# Reading antibody substitutions against a muconolactone isomerase domain

The chemical problem at this site is how to bury a greasy patch while satisfying the polar groups around it. The target, a muconolactone isomerase domain-containing protein from Rhodococcus, presents leucine, isoleucine, proline and alanine on its helices, mixed with glutamates, a histidine and accessible backbone.

Target sequence: MKFVVIATPVPSVDRTPLQAEETRAVQSLHSRGVIERVYSRVDGAQSYTFVEAESAAAARAEIEHLPFYIAGAMTVEIHEVRHVL

Starting antibody Fv: VH: EVQLVESGPALVKPTQTLTLTCSFSGFSFDSYKVRASWIRQPPGKALEWLALINLAKSIKYITYSSSLKTRLTISKDTSKSQVVLTMTNMDPVDTATYYCARAPYVESTQRFTFDLWGRGTLVTVSS VL: QPVLTQPPSASGTPGQRVTISCSGSSSNIGRNGISWYQQVPGTAPKLLIYGNSNRPSGVPDRFSGSKSATSASLAISGLQSEDEADYYCAAGPGGAGPQGVFGGGTKLTVL

Co-folded model of the target and the binder:
Amino acid sequence: MKFVVIATPVPSVDRTPLQAEETRAVQSLHSRGVIERVYSRVDGAQSYTFVEAESAAAARAEIEHLPFYIAGAMTVEIHEVRHVL
Amino acid sequence: EVQLVESGPALVKPTQTLTLTCSFSGFSFDSYKVRASWIRQPPGKALEWLALINLAKSIKYITYSSSLKTRLTISKDTSKSQVVLTMTNMDPVDTATYYCARAPYVESTQRFTFDLWGRGTLVTVSS
Amino acid sequence: QPVLTQPPSASGTPGQRVTISCSGSSSNIGRNGISWYQQVPGTAPKLLIYGNSNRPSGVPDRFSGSKSATSASLAISGLQSEDEADYYCAAGPGGAGPQGVFGGGTKLTVL
Repeated sequence: MKFVVIATPVPSVDRTPLQAEETRAVQSLHSRGVIERVYSRVDGAQSYTFVEAESAAAARAEIEHLPFYIAGAMTVEIHEVRHVL
Repeated sequence: EVQLVESGPALVKPTQTLTLTCSFSGFSFDSYKVRASWIRQPPGKALEWLALINLAKSIKYITYSSSLKTRLTISKDTSKSQVVLTMTNMDPVDTATYYCARAPYVESTQRFTFDLWGRGTLVTVSS
Repeated sequence: QPVLTQPPSASGTPGQRVTISCSGSSSNIGRNGISWYQQVPGTAPKLLIYGNSNRPSGVPDRFSGSKSATSASLAISGLQSEDEADYYCAAGPGGAGPQGVFGGGTKLTVL
């Protein structure tokens, strides 16, 4: 199943100290085939992460382990999507 | 052994500002996976969560109870292992025991859980 | 704040099994993992159950917890006089979001 995860930074939280750990966690999810692609909005207001998982619960569990999520530096929305083209 | 100890005034007059300090011992502030919270309990009433702060040195994640957020300020001093709550414009209805509590992130549940509480400090608001 | 609803009181006799309910919604109980706190009168709350059903070290196995989509339950088997206390359920986030949701508490009387 495919999901889009929309991440919105929490403006009051400086994420810079966690960037290296977040990058490693995202790279690990990518190498495991959980994350297919990540896009950042050009203005930095949101990011869009495309996830392959067995269920919405499985997708959410993977994303909720991310350092930025745990630290409260971002909020997430998770939507099931399908491939159209 | 990790301990939390609340300190502050036992008596506050209406309209005054309350300042409470939570002192940690046996625990180092350096993890984005640990939070501290203030919780209060009016005599004979339920627990009411007030505020939280992340305990990592460089992370400024803070949240407040939505109904009280205009009156609350939480801060930390990582060098002293202290968390401070300030509550403005105190009223007799704010008479309560005020607790600080530690909330680590539990990997198996993916949740922050209050695993350790201070003994609490009773604050009476009276003219 | 989101509401977790508990009965205000419960009672039992020594040796009985007592259950305390915690009702909410799928948004506060569903994914958040429920914890239970015991508060002996005049003392601070103490963690009794976390992650719906896990016991911290030192908590007797006669305390057990369970959860459905919209409710949670604490069960106390082999009820003892020392179990007379207030019991609170709570939900908390794994990240940003609603914080510090406590139930109203249940006063357990051991007859």

Every structure and binding outcome here is a computer prediction, not a measurement. HC and LC mark the antibody's heavy and light chains, each numbered sequentially, and residues without a chain label belong to the target. Each mutant is built on and compared with the current lead, initially the starting Fv.

## HC p.Arg35Thr + p.Tyr105Phe

HC Arg35 in CDR-H1 grazes Ile70, Ala71 and Gly72, while HC Tyr105 in CDR-H3 rests on Ile70 and hydrogen-bonds to the Glu64 backbone. The pair is predicted to strongly disfavor binding, and the lead stays. No reliable complex emerges. Phenylalanine lacks the hydroxyl and threonine lacks arginine's reach, so either could be responsible.

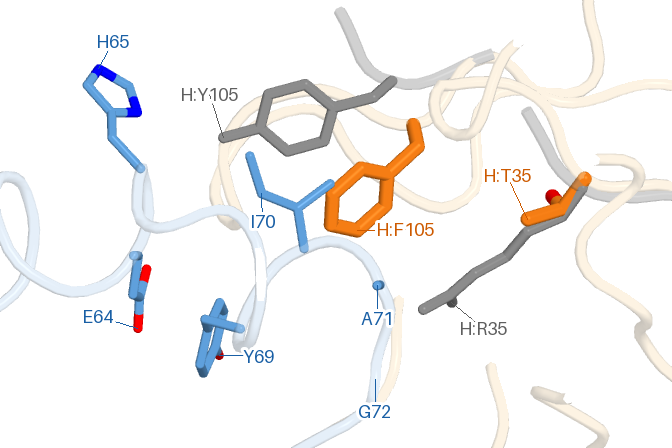
HC p.Arg35Thr + p.Tyr105Phe overlaid on the lead's pose near Glu64 and Ile70, with old side chains gray, new ones orange and target residues blue. Dashes in these pictures mark polar contacts in a single prediction; the discussion ignores those that don't recur across predictions.

## HC p.Ile59Tyr + LC p.Gly95Phe

HC Ile59 in CDR-H2 sits against Leu18, and LC Gly95 in CDR-L3 brushes Tyr69, Ile70 and Gly72. In the model, the combination appears to impair binding severely and is dropped. Its placement is uncertain. Both substitutions add an aromatic ring, which suggests crowding without telling us where.

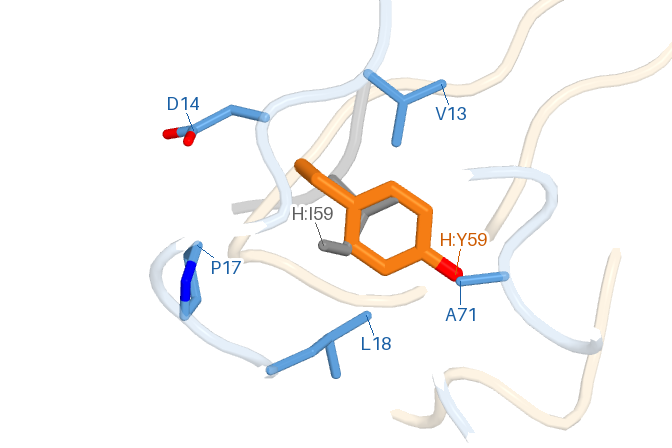
HC p.Ile59Tyr near Pro17 and Leu18.

## LC p.Gly95Asp

Here LC Gly95, lightly touching Tyr69, Ile70 and Gly72, changes alone. Predicted affinity falls sharply, so glycine stays. There is no dependable pose. Given the phenylalanine mutant too, I suspect this spot needs glycine's small size or backbone freedom, though burying a charge could add to the cost.

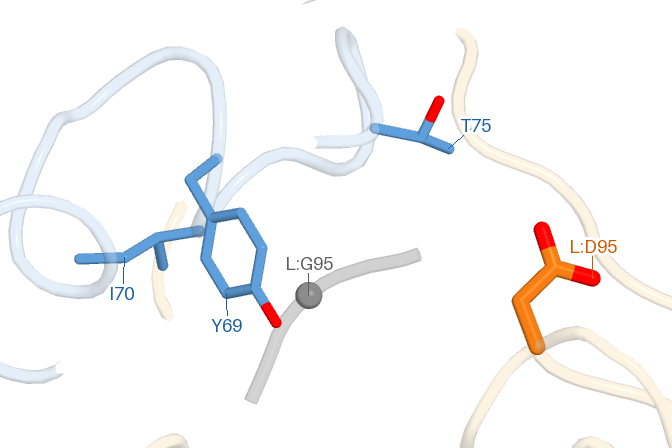
LC p.Gly95Asp overlaid on the lead's pose beside Tyr69, Ile70 and Thr75.

## HC p.Phe112Val

HC Phe112 in CDR-H3 leans on Ile70. Valine is a major predicted setback and is not kept. The mutant finds no convincing fit. Valine is still hydrophobic, but probably too short to cover Ile70 as the ring does.

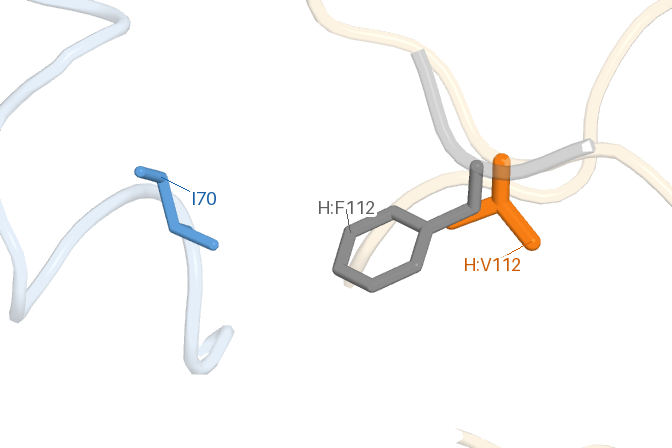
HC p.Phe112Val overlaid on the lead's pose at Ile70.

## HC p.Gln110Tyr

HC Gln110 in CDR-H3 lies against Ala61 and His65, hydrogen-bonding to the former's backbone and to the histidine. With tyrosine, the binder is expected to bind much more loosely, so the lead holds. Docking becomes unreliable, perhaps because a rigid ring cannot fit where the slender amide does.

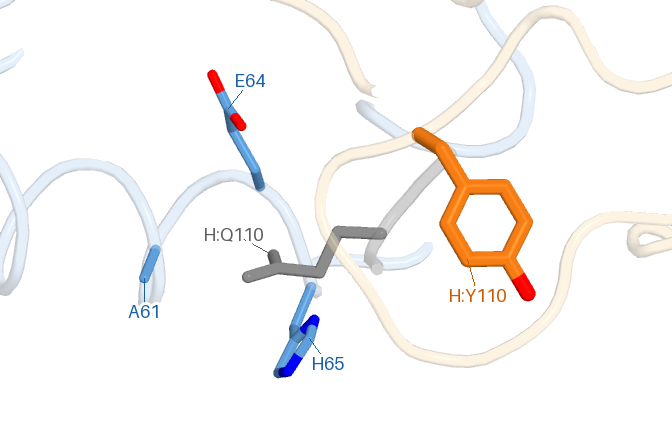
HC p.Gln110Tyr overlaid on the lead's pose near Ala61, Glu64 and His65.

## HC p.Gln110Thr

The same glutamine, bridging Ala61 and His65, now becomes a small polar residue. Binding, as modelled, is greatly reduced, and glutamine remains. No trustworthy pose results. Since both larger and smaller replacements fare badly, glutamine's particular length and flexibility probably matter.

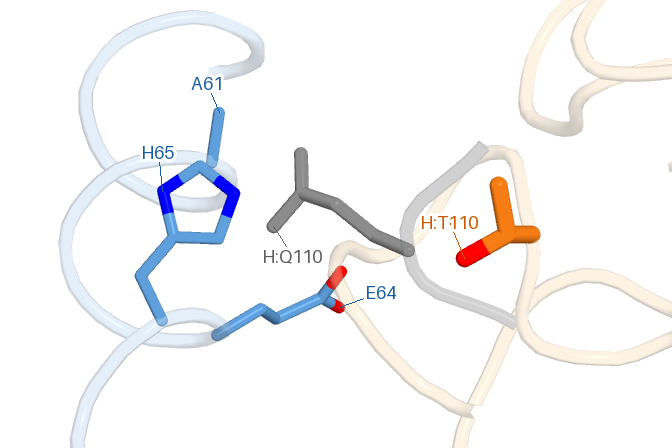
HC p.Gln110Thr beside Ala61, Glu64 and His65.

## HC p.Arg111Thr

HC Arg111 in CDR-H3 forms a salt bridge with Glu64. This substitution is computed to weigh heavily against binding and is discarded. The complex is poorly defined. Short, neutral threonine cannot pair with the carboxylate in the same way, and its branching may also disturb the loop.

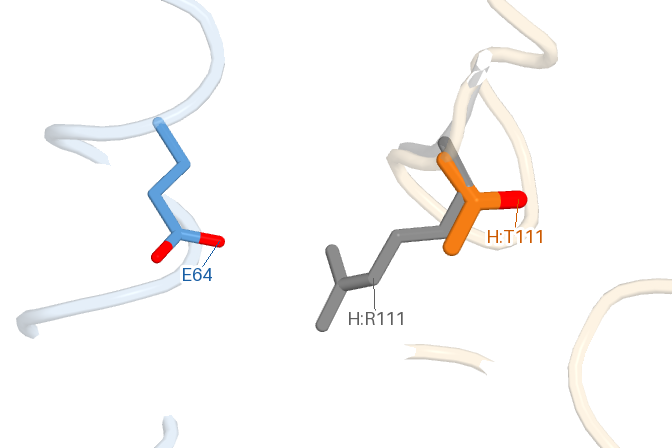
HC p.Arg111Thr near Glu64.

## HC p.Tyr32Arg

HC Tyr32 in CDR-H1 nestles among Leu18, Pro67, Ile70 and Ala71, and both contacts and hydrogen-bonds to Glu21. Arginine appears to damage predicted binding badly, so tyrosine stays. The mutant has no settled position. Arginine could in principle pair with Glu21, but likely makes a poor filling for this largely nonpolar niche.

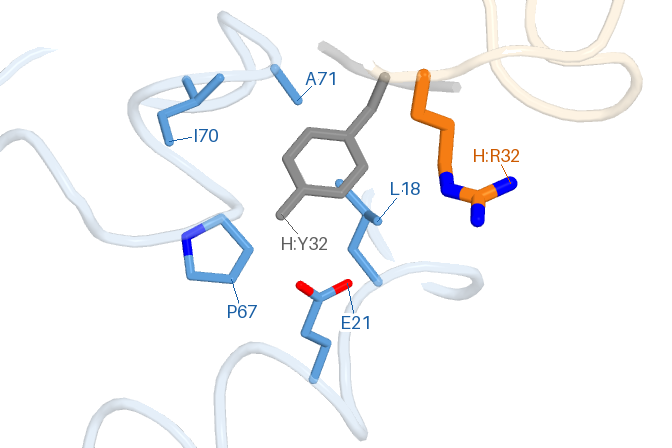
HC p.Tyr32Arg overlaid on the lead's pose among Leu18, Glu21, Pro67, Ile70 and Ala71.

## HC p.Tyr105Leu

This time HC Tyr105, which meets Ile70 and the Glu64 backbone, is replaced alone. Computed affinity is much reduced, and the lead is unchanged. No credible pose is found. Leucine and the earlier phenylalanine both lack the hydroxyl, making it a plausible factor, although leucine also gives up the ring.

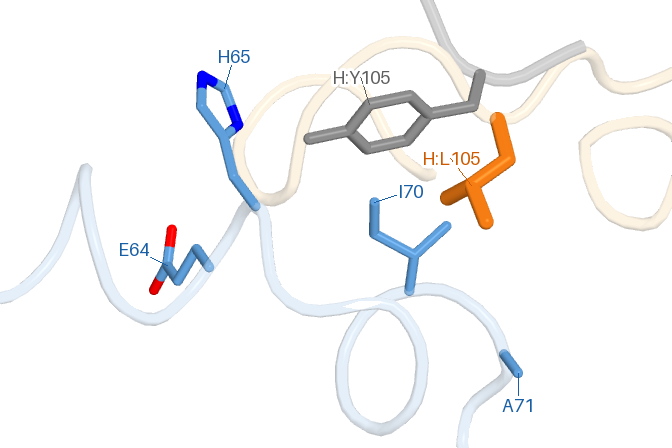
HC p.Tyr105Leu overlaid on the lead's pose near Glu64, His65 and Ile70.

## HC p.Tyr32His

HC Tyr32 spans the niche from Leu18 to Ile70 while bonding to Glu21. Histidine is a large setback for modelled binding and is set aside. The docking is again uncertain. Its ring can hydrogen-bond, but is probably too small and polar to fill the niche while reaching Glu21.

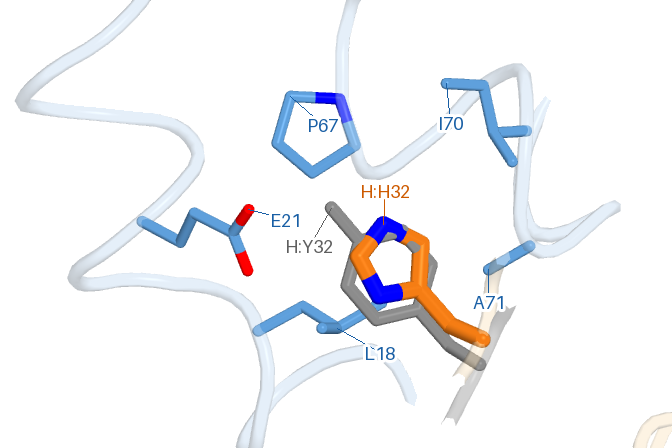
HC p.Tyr32His among Leu18, Glu21, Pro67, Ile70 and Ala71.

## HC p.Arg35Val + LC p.Gly95Leu

HC Arg35 and LC Gly95 both skim Ile70 and Gly72. After these substitutions, the binder is predicted to bind far more loosely, and neither is kept. No firm pose emerges. LC Gly95 has been replaced alone only by aspartate, and HC Arg35 never has, so crowding at the glycine is plausible while the arginine's role stays unresolved.

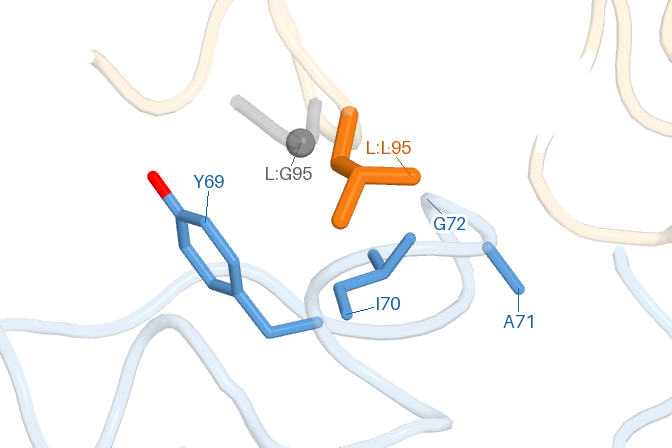
LC p.Gly95Leu overlaid on the lead's pose beside Tyr69, Ile70, Ala71 and Gly72.

## LC p.Gly94Trp

LC Gly94 in CDR-L3 makes glancing contact with Tyr69 and Ile70. Predicted binding is reduced, plainly but not drastically, and the lead stands. Tryptophan only brushes Glu64 and Tyr69. It seems to cost glycine's flexibility without burying much of its ring in return.

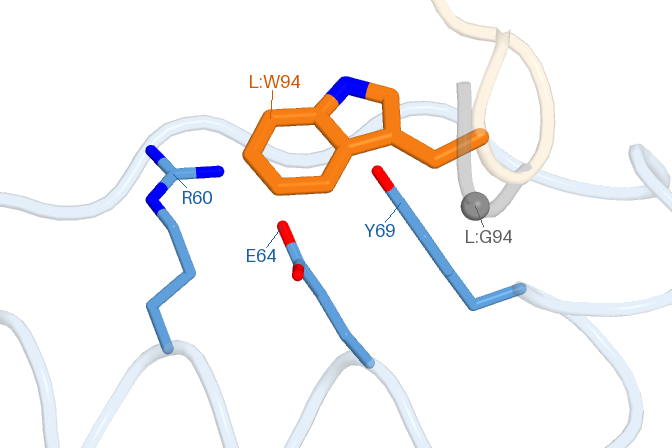
LC p.Gly94Trp near Arg60, Glu64 and Tyr69.

## HC p.Asn54Ser

HC Asn54 in CDR-H2 just reaches Ala71. Serine is predicted to favor binding, and this mutant becomes the current lead. It makes no persistent target contact, and HC Gln110 loses its hydrogen bonds to the Ala61 backbone and His65. The contacts do not explain the gain, though a smaller residue might let the loops settle. Those bonds alone therefore seem unlikely to explain the preference for glutamine.

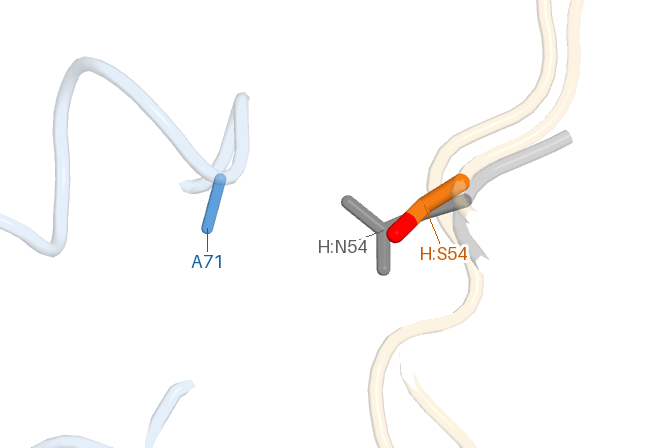
HC p.Asn54Ser near Ala71.

## HC p.Tyr32Met

In the new lead, HC Tyr32 still contacts Leu18, Pro67, Ile70 and Ala71 and bonds to Glu21. Methionine appears to impair computed binding greatly and is rejected. No clear pose forms. Taken with arginine and histidine, this suggests the niche wants a broad ring and a well-placed hydrogen-bond donor together.

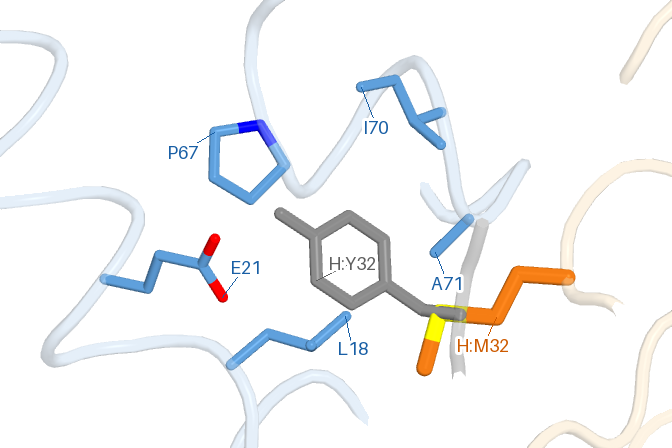
HC p.Tyr32Met among Leu18, Glu21, Pro67, Ile70 and Ala71.

## HC p.Tyr61Phe + p.Glu107Leu

HC Tyr61 in CDR-H2 lies on Val13 and Gly72, and HC Glu107 in CDR-H3 rests against His65. Expected affinity drops steeply, so both residues stay. The mutant cannot be placed reliably. Each substitution removes a polar group, and the effects cannot be separated.

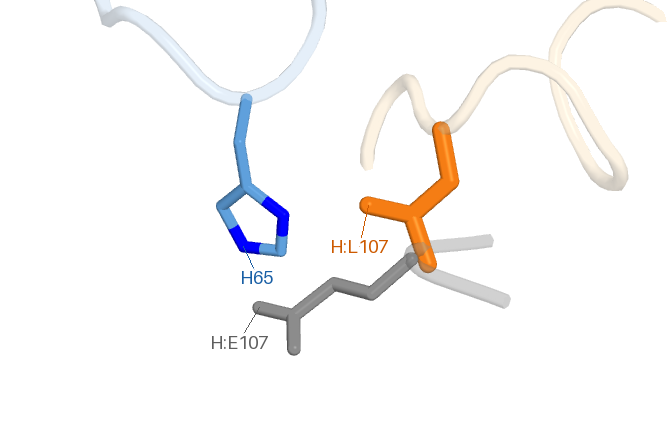
HC p.Glu107Leu overlaid on the lead's pose at His65.

## LC p.Arg31Gly + p.Ala96Pro

LC Arg31 in CDR-L1 sits close to the similarly charged Arg60, and LC Ala96 in CDR-L3 touches Gly72. The pair is a predicted improvement and joins HC p.Asn54Ser in the current lead.

LC Gly31 has no lasting target contact, while LC Pro96 fits against Tyr69, Gly72 and Thr75. Elsewhere, HC Tyr105 gains contact with His65, HC Glu107 hydrogen-bonds to that histidine, and HC Gln110 recovers its bond to the Ala61 backbone. Relieved repulsion and a stiffer, better-packed loop are both reasonable explanations, but neither substitution is tested alone.

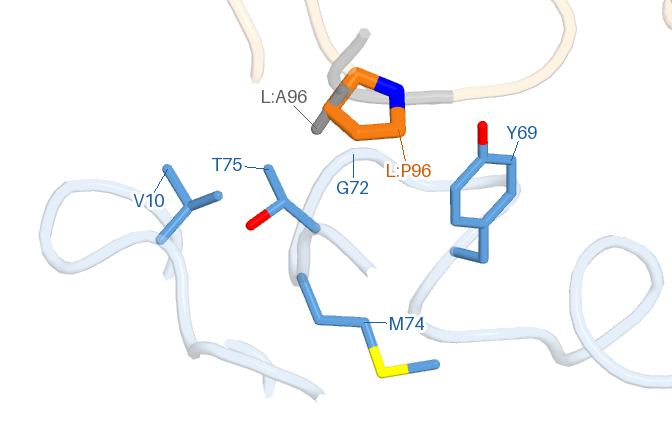
LC p.Ala96Pro beside Tyr69, Gly72, Met74 and Thr75.

## HC p.Lys33Arg + p.Tyr61Ile

HC Lys33 in CDR-H1 lies along Ile70, and HC Tyr61 covers Gly72. With this pair, the binder is expected to bind much more weakly, so the lead is retained. No well-supported pose remains. Arginine's broader tip or the missing phenol could be at fault. Both HC Tyr61 mutants carry a second substitution, so its importance is unproven.

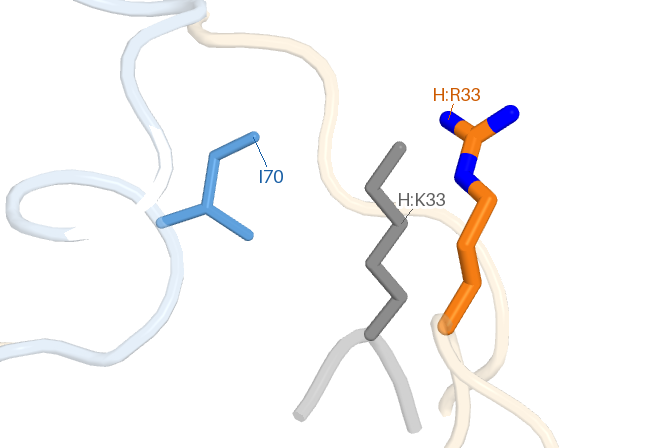
HC p.Lys33Arg overlaid on the lead's pose at Ile70.

## What this target wants from a binder

The best design overall carries HC p.Asn54Ser + LC p.Arg31Gly + LC p.Ala96Pro. Its predicted binding is far better than the starting Fv's, and its interface is modelled with confidence.

Final sequence: VH: EVQLVESGPALVKPTQTLTLTCSFSGFSFDSYKVRASWIRQPPGKALEWLALISLAKSIKYITYSSSLKTRLTISKDTSKSQVVLTMTNMDPVDTATYYCARAPYVESTQRFTFDLWGRGTLVTVSS VL: QPVLTQPPSASGTPGQRVTISCSGSSSNIGGNGISWYQQVPGTAPKLLIYGNSNRPSGVPDRFSGSKSATSASLAISGLQSEDEADYYCAAGPGGPGPQGVFGGGTKLTVL

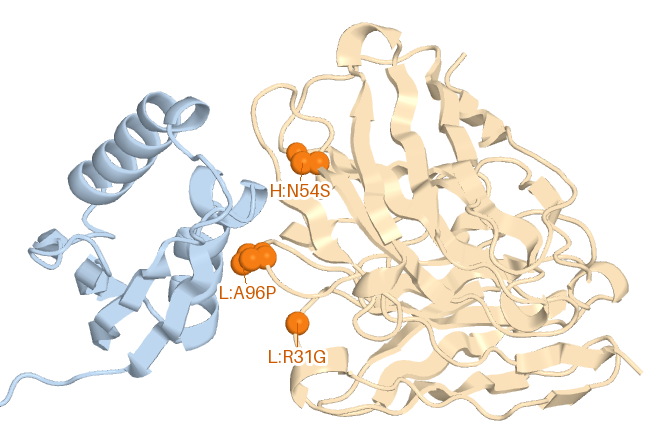
The final complex, with the target pale blue, the binder pale orange and side chains that differ from the start as orange spheres.

The predictions favor enclosing Ile70 with the aromatic rings of HC Tyr32, Tyr105 and Phe112, each of which fares badly when replaced alone. HC Tyr32 also supplies the hydrogen bond to Glu21. HC Lys33 lies alongside, and HC Arg35 now bonds to the Ile70 backbone. Around this center, HC Ser58 meets Pro17, HC Ile59 meets Leu18, HC Tyr61 covers Gly72, and LC Pro96 provides a compact nonpolar surface against Tyr69 and Thr75.

Along the Ala61 to His65 stretch, the models favor flexible polar side chains, with HC Gln110 bonding to the Ala61 backbone and HC Glu107 to His65. HC Arg111 is worth keeping, although its salt bridge is not among the final contacts.

Small residues are favored at HC position 54 and LC positions 94 and 95. Avoid shrinking the central aromatics or adding bulk at those CDR-L3 glycines, and, more tentatively, avoid positive charge facing Arg60.